# Shaping a minibinder against UPF0102 protein AN396_10760

The target was UPF0102 protein AN396_10760 from unclassified Candidatus Epulonipiscium, possibly one domain of it: MQERKTSVEIGKYYEDVAAQFLIDKGYTILKRNYRKKYEGEIDIICQRDDNIVFVEVKYRKSVRYGFPREFITYKKQNRIITVSKYYMMEEYNYDAVYTYDVIEICNDNINHIENAFFGG

The starting design was a 72-residue minibinder: MSARERREALIREARELIEVLRAIGLPETAERYQRMLVALMGFPISDEDSAFMARNIVLQIKREIRRRLAAQ

A model of the two together, with the target as the first chain:
Amino acid sequence: MQERKTSVEIGKYYEDVAAQFLIDKGYTILKRNYRKKYEGEIDIICQRDDNIVFVEVKYRKSVRYGFPREFITYKKQNRIITVSKYYMMEEYNYDAVYTYDVIEICNDNINHIENAFFGG
Amino acid sequence: MSARERREALIREARELIEVLRAIGLPETAERYQRMLVALMGFPISDEDSAFMARNIVLQIKREIRRRLAAQ
């Protein structure tokens, strides 16, 4: 029996899928849904090889033939940078190396895009 | 020191470290960080956030240099 799920429930599911994917790749999950009021939110914060990784999870129901992949807007990137600054100040006193990654999930395919910011 | 001054100092340090990467035989790595630095300089964020990002570039390059020298 199929149940209709809210967008929140679907988003939570795919964040769980992304987190497990990262664990399987040898990452340690440090924080999920880290939020700074009025600034924004980071879906997953994880670590591997002394590198802190801020992860944005995107889910797509389908890939249209010939349609360009959606990119994270400059405004969204700015918000993630600001929130990550608060995290790095609070947890590491700015004394750690970090990157910004995207995990894109389409149907059953997971695409991990490392160092996804500034690529535009 | 103001955020603007910190940003400018960190960008200057990153440029110097990029030249060190070239000097120790890592020109492709140097070019990657050069592109990152140029992209950061044109990115529309506050001076404080820009300094935060510039510091990350400096730390990453220092780690690359340390790893290269340890591998000899």

The site combined a helical face of the target, running from Y74 to M88, with a stretch from Y94 to Y100 that passed from loop into strand, and with F118 near the chain's end. The binder met it mainly through its third helix and the preceding loop. All structures were computed, and so was every verdict on whether binding rose, fell or held; nothing was measured.

Each mutant was built on the working design, meaning the best so far, and compared with it. Mutated positions always belong to the binder.

## 1. Positions 48 and 55

We begin with two mutations in the third helix, E to F at position 48 and R to G at position 55. E48 had formed a salt bridge with the target's K85, while R55 lay against the target's Y94 and hydrogen-bonded to its backbone.

The mutant underperformed in silico. F48 still touched K85 but could not pair with its charge, and G55 made no lasting contact. Either loss could have mattered, as could glycine's tendency to loosen a helix.

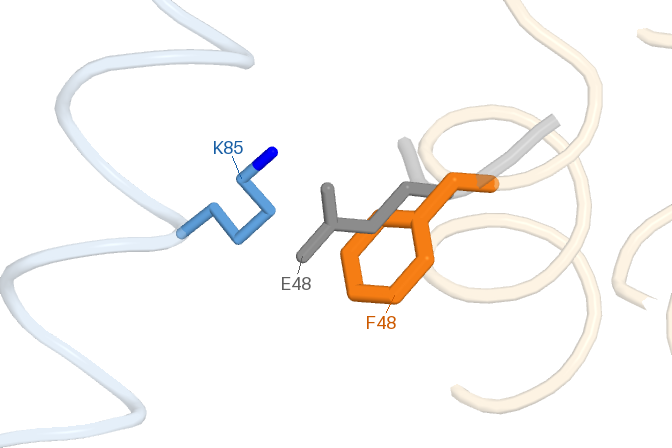
E to F at position 48 beside the target's K85, with the old side chain gray, the new one orange and target residues blue. Only one of the repeated predictions is pictured each time, with dashes for its possible hydrogen bonds; the discussion ignores those that don't recur across predictions.

## 2. Position 60

Next came Q to Y at position 60, also in the third helix. The glutamine had rested on the target's V97 and hydrogen-bonded to the backbone of Y98.

This mutation was expected to hurt. Tyrosine kept both interactions and spread onto the target's Y98 and T99, but the binder's R63 left V97. The ring may have displaced a useful neighbour, though the contacts gave no clear explanation.

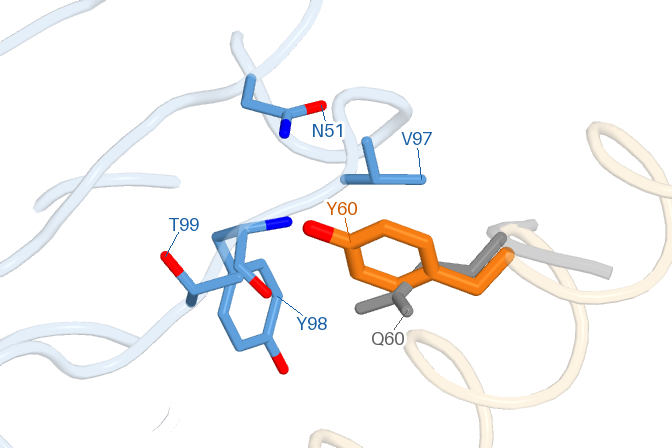
Q to Y at position 60, with the target's N51, V97, Y98 and T99.

## 3. Position 53

The mutation here was M to F at position 53. From the third helix, methionine had reached into a hydrophobic patch formed by the target's I81, Y98, Y100 and F118.

In silico, phenylalanine underperformed. It retained the aromatic partners but lost I81, suggesting that a broad, rigid ring fitted this space less well than an aliphatic chain.

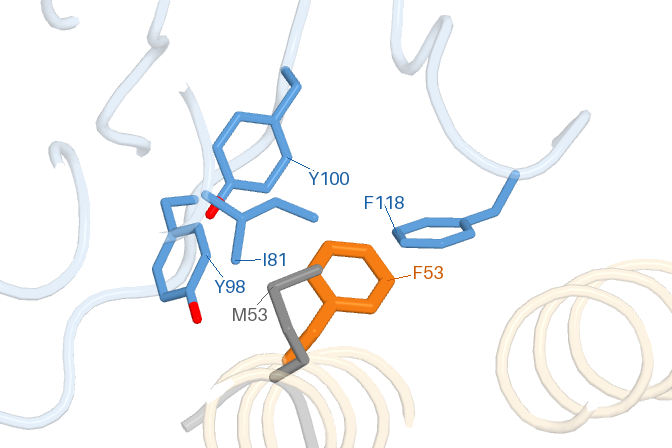
M to F at position 53, among the target's I81, Y98, Y100 and F118.

## 4. Position 53

The same methionine, with the same hydrophobic partners, was also changed from M to L at position 53.

Leucine was expected to help, and this mutant became the working design. L53 touched the whole patch, I81 included, and the binder's M36 picked up the target's G120. Leucine suits helices and has fewer rotatable bonds than methionine, so it plausibly filled the space with less loss of freedom.

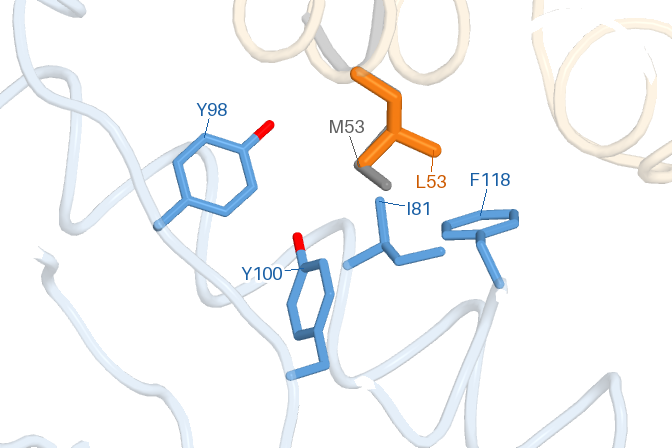
M to L at position 53, surrounded by the target's I81, Y98, Y100 and F118.

## 5. Positions 49 and 63

This mutant combined D to W at position 49 with R to K at position 63, both in the third helix. The aspartate had touched the target's I81, hydrogen-bonded to T82 and formed a salt bridge with K85. The arginine had leaned on the target's V97.

The pair underperformed badly in silico. W49 lay against T82 and K85 without the polar bonds, and the binder's L53 lost the target's Y98. K63 kept V97 and added hydrogen bonds to the target's N51 and the backbone of the target's D49. Bulk in a polar spot seemed the likelier cause, but neither mutation was tested alone.

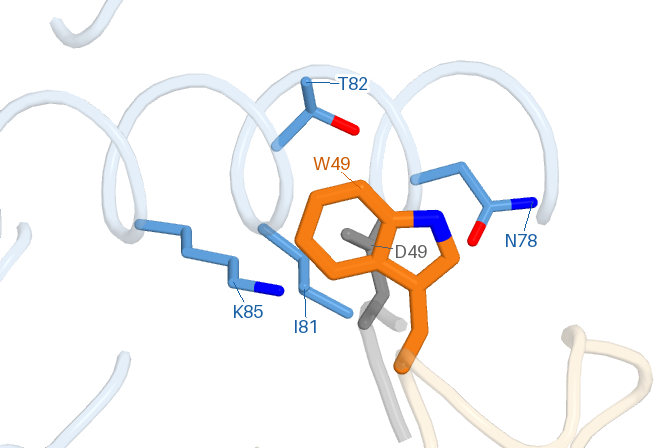
D to W at position 49, facing the target's N78, I81, T82 and K85.

## 6. Position 56

Now consider N to W at position 56, midway along the third helix. Asparagine had sat against the target's Y98 and hydrogen-bonded to its backbone.

The mutation was expected to hurt severely. No reliable bound arrangement emerged, so there were no new contacts to read. Presumably the indole was too large for such a close approach to the strand.

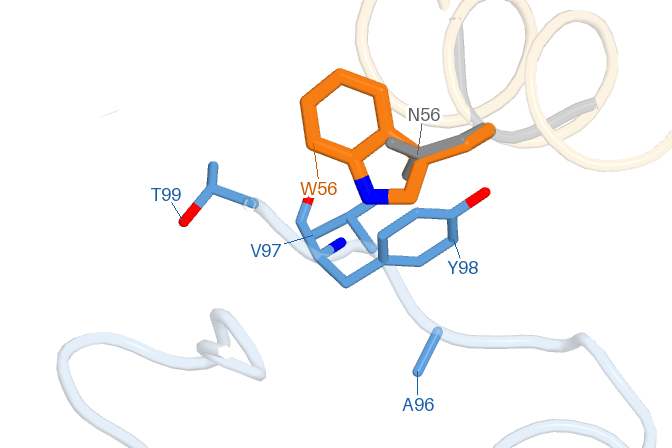
N to W at position 56, overlaid on the working design's pose near the target's A96, V97, Y98 and T99.

## 7. Position 56

Another mutant took N to R at position 56, again replacing the residue bonded to the backbone of the target's Y98.

It underperformed by a wide margin in silico, and its placement on the target was also uncertain. Arginine can donate hydrogen bonds, but its long, charged side chain probably could not reproduce the geometry of a short amide.

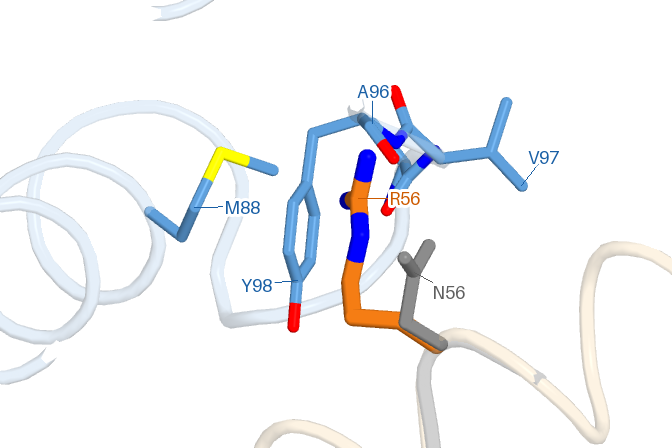
N to R at position 56, superimposed on the working design's pose beside the target's M88, A96, V97 and Y98.

## 8. Positions 49 and 55

Here D to N at position 49 was paired with R to H at position 55. The aspartate had engaged the target's I81, T82 and K85, and the arginine had bonded to the backbone of the target's Y94.

Together they outperformed the working design in silico, and both were carried forward. N49 gave up the salt bridge but hydrogen-bonded to the target's N78, T82 and K85 while still touching I81. H55 rested against Y94. An amide that both donates and accepts hydrogen bonds may have suited this polar face, and histidine's ring may have suited the tyrosine; their contributions could not be separated.

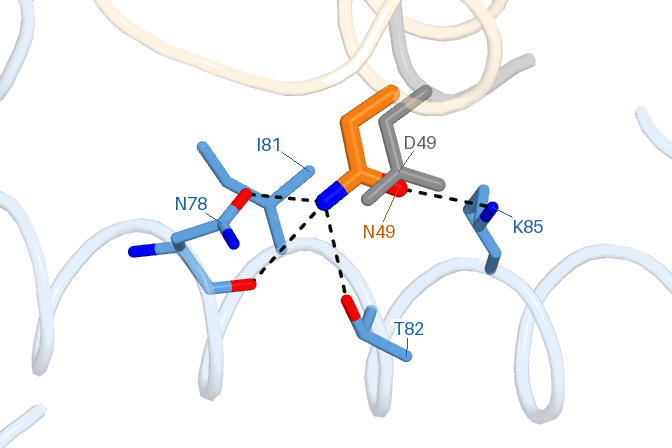
D to N at position 49, alongside the target's N78, I81, T82 and K85.

## 9. Position 45

In the loop before the third helix, the mutation was I to Y at position 45. Isoleucine had lain against the target's N78.

Tyrosine was expected to hurt. It hydrogen-bonded to the target's Q77 and touched I81, but the binder's F43 lost I81 and its L53 lost Y98. The ring may have gained its place by disturbing the packing nearby.

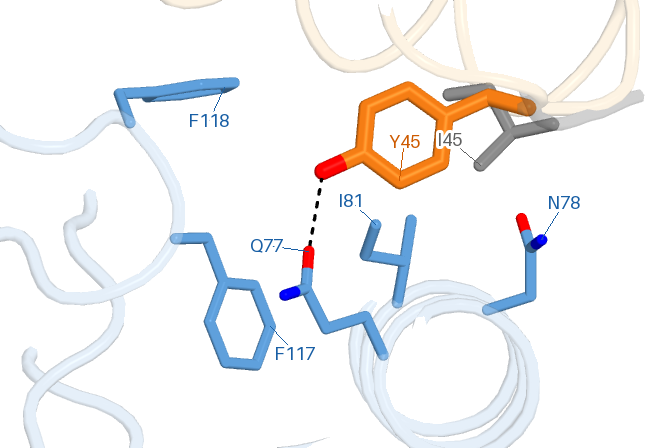
I to Y at position 45, with the target's Q77, N78, I81, F117 and F118.

## 10. Positions 46 and 55

This mutant carried S to T at position 46, in the loop, and H to Q at position 55. Serine had only grazed the target's N78, whereas histidine had sat against the target's Y94.

The combination underperformed in silico. T46 remained just as peripheral, and Q55 scarcely reached Y94. Losing the ring contact was the more visible explanation, although an effect of threonine on the loop remained possible.

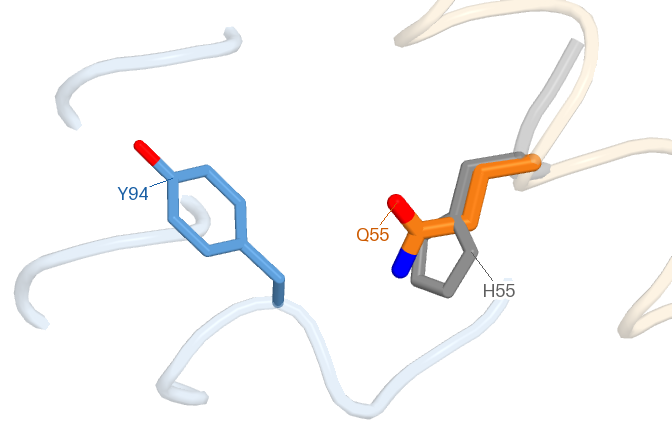
H to Q at position 55, next to the target's Y94.

## 11. Position 56

N to Q at position 56 added a single methylene to the amide that bonded to the backbone of the target's Y98.

Even this was expected to hurt greatly. Glutamine kept the backbone bond and made a further hydrogen bond to Y98, yet the binder's F43 lost the target's I81 and F118, and its F52 lost Y94. Extra length probably shifted the binder, consistent with the results for the still larger tryptophan and arginine.

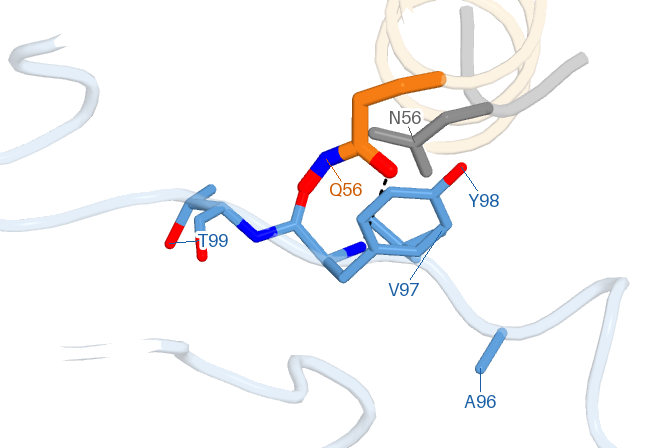
N to Q at position 56, by the target's A96, V97, Y98 and T99.

## 12. Position 45

Back in the loop came I to M at position 45, replacing the branched side chain that touched the target's N78.

Methionine outperformed isoleucine in silico and joined the working design. It reached the target's F118, and the backbone of the binder's P44 regained a hydrogen bond to N78, although F43 lost the target's I81. A slender, flexible chain could apparently reach a hydrophobic partner that neither isoleucine nor tyrosine had engaged.

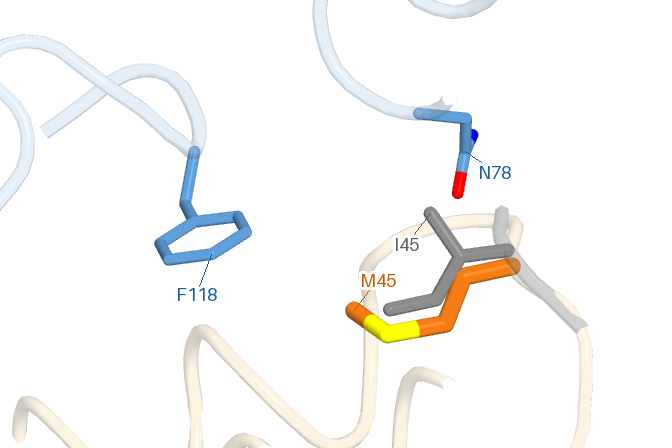
I to M at position 45, near the target's N78 and F118.

## 13. Position 59

Further along the third helix was L to Y at position 59. Leucine had rested on D95 in the target's loop.

The mutant underperformed in silico. Tyrosine covered the target's D95, A96 and V97 and bonded to the backbone of D95, while the binder's R63 lost its hydrogen bond to the backbone of the target's D50. That trade may have been unfavorable.

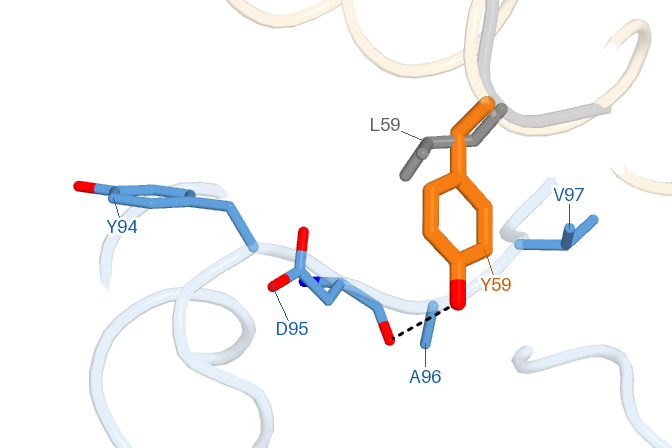
L to Y at position 59, against the target's Y94, D95, A96 and V97.

## 14. Position 59

With L to Q at position 59, a polar side chain replaced the leucine lying on the target's D95.

This too was expected to hurt. Glutamine still touched D95, and the binder's H55 gained a hydrogen bond to it, so the contacts did not explain the decline. Both results at this position might reflect a preference for a compact, nonpolar residue.

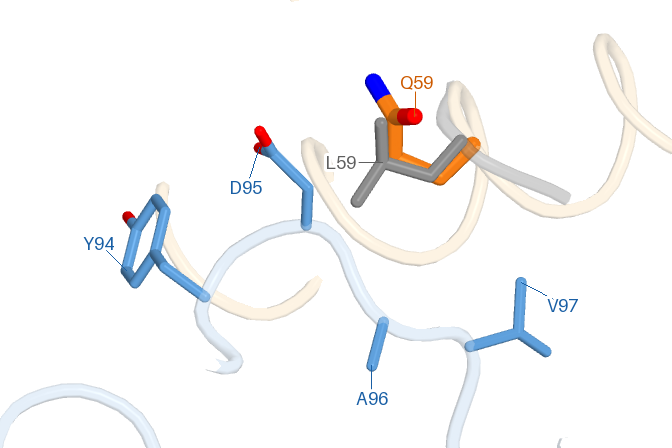
L to Q at position 59, with the target's Y94, D95, A96 and V97.

## 15. Position 63

Then came R to P at position 63. In the working design, this arginine touched the target's V97 and hydrogen-bonded to N51 and the backbone of D50.

Proline underperformed drastically in silico, leaving no trustworthy model of the complex. It could not supply those bonds and, lacking a backbone NH, probably disrupted the third helix as well.

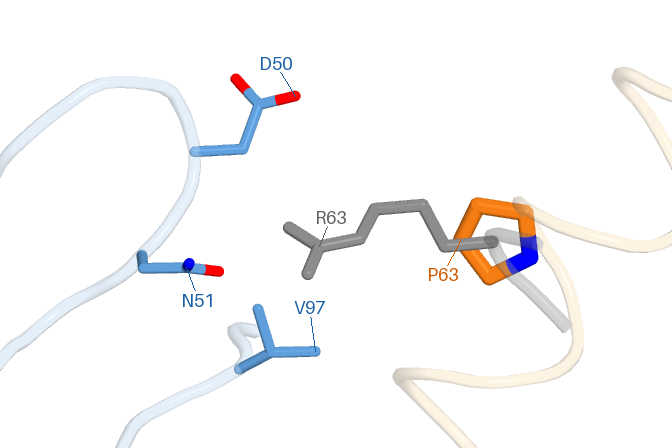
R to P at position 63, placed on the working design's pose near the target's D50, N51 and V97.

## 16. Positions 38 and 45

This mutant joined V to E at position 38, in the second helix, with M to Y at position 45. Valine had made no persistent contact with the target, while methionine had touched the target's F118.

The pair was expected to hurt considerably. E38 likewise stayed clear of the target. Y45 again went to the target's Q77 and I81, F118 lost contact with both position 45 and the binder's F43, and the bond from the binder's P44 to N78 disappeared. This echoed the earlier tyrosine mutant, but glutamate may also have affected the binder's own fold.

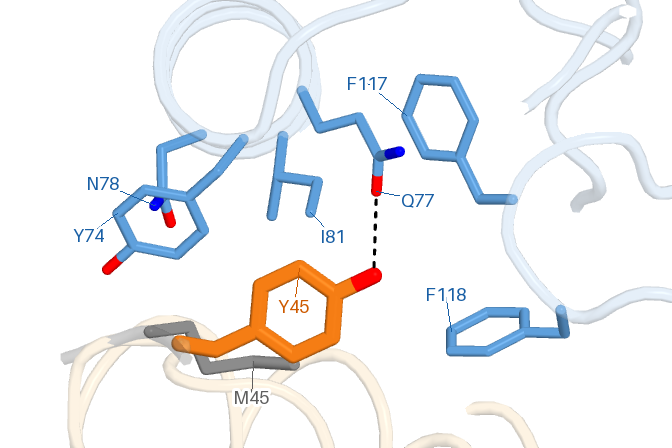
M to Y at position 45, among the target's Y74, Q77, N78, I81, F117 and F118.

## What the predictions favored

The best design overall came from mutant 12: MSARERREALIREARELIEVLRAIGLPETAERYQRMLVALMGFPMSDENSAFLAHNIVLQIKREIRRRLAAQ

It carried I to M at position 45, D to N at position 49, M to L at position 53 and R to H at position 55. In silico it far outperformed the starting design, with a confidently predicted interface.

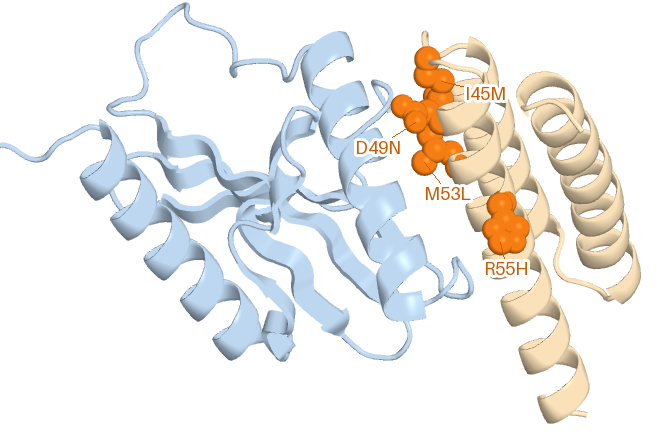
The final complex, with the target pale blue, the binder pale orange and side chains that differ from the start as orange spheres.

The predictions favored a hydrophobic centre with closely fitted side chains. Leucine at binder position 53 met the target's I81, Y98, Y100 and F118, and flexible methionine at 45 reached F118. The binder's F43 and F52, never mutated, covered the target's Y74, Q77 and F118 and its surface from I81 to Y98, respectively.

Around that centre, the models preferred short amides: asparagine at 56 against the backbone of the target's Y98, and asparagine at 49 facing T82 and K85, the latter tested only alongside histidine at 55, which lay on Y94. Leucine at 59, glutamine at 60 and arginine at 63 held the stretch from the target's D95 to Y98, with the arginine also reaching D50 and N51.

The things to avoid, by these predictions, were anything longer than asparagine at 56, proline at 63, a polar replacement at 59, and large aromatic rings at 45, 53, 59 or 60, even where they added contacts.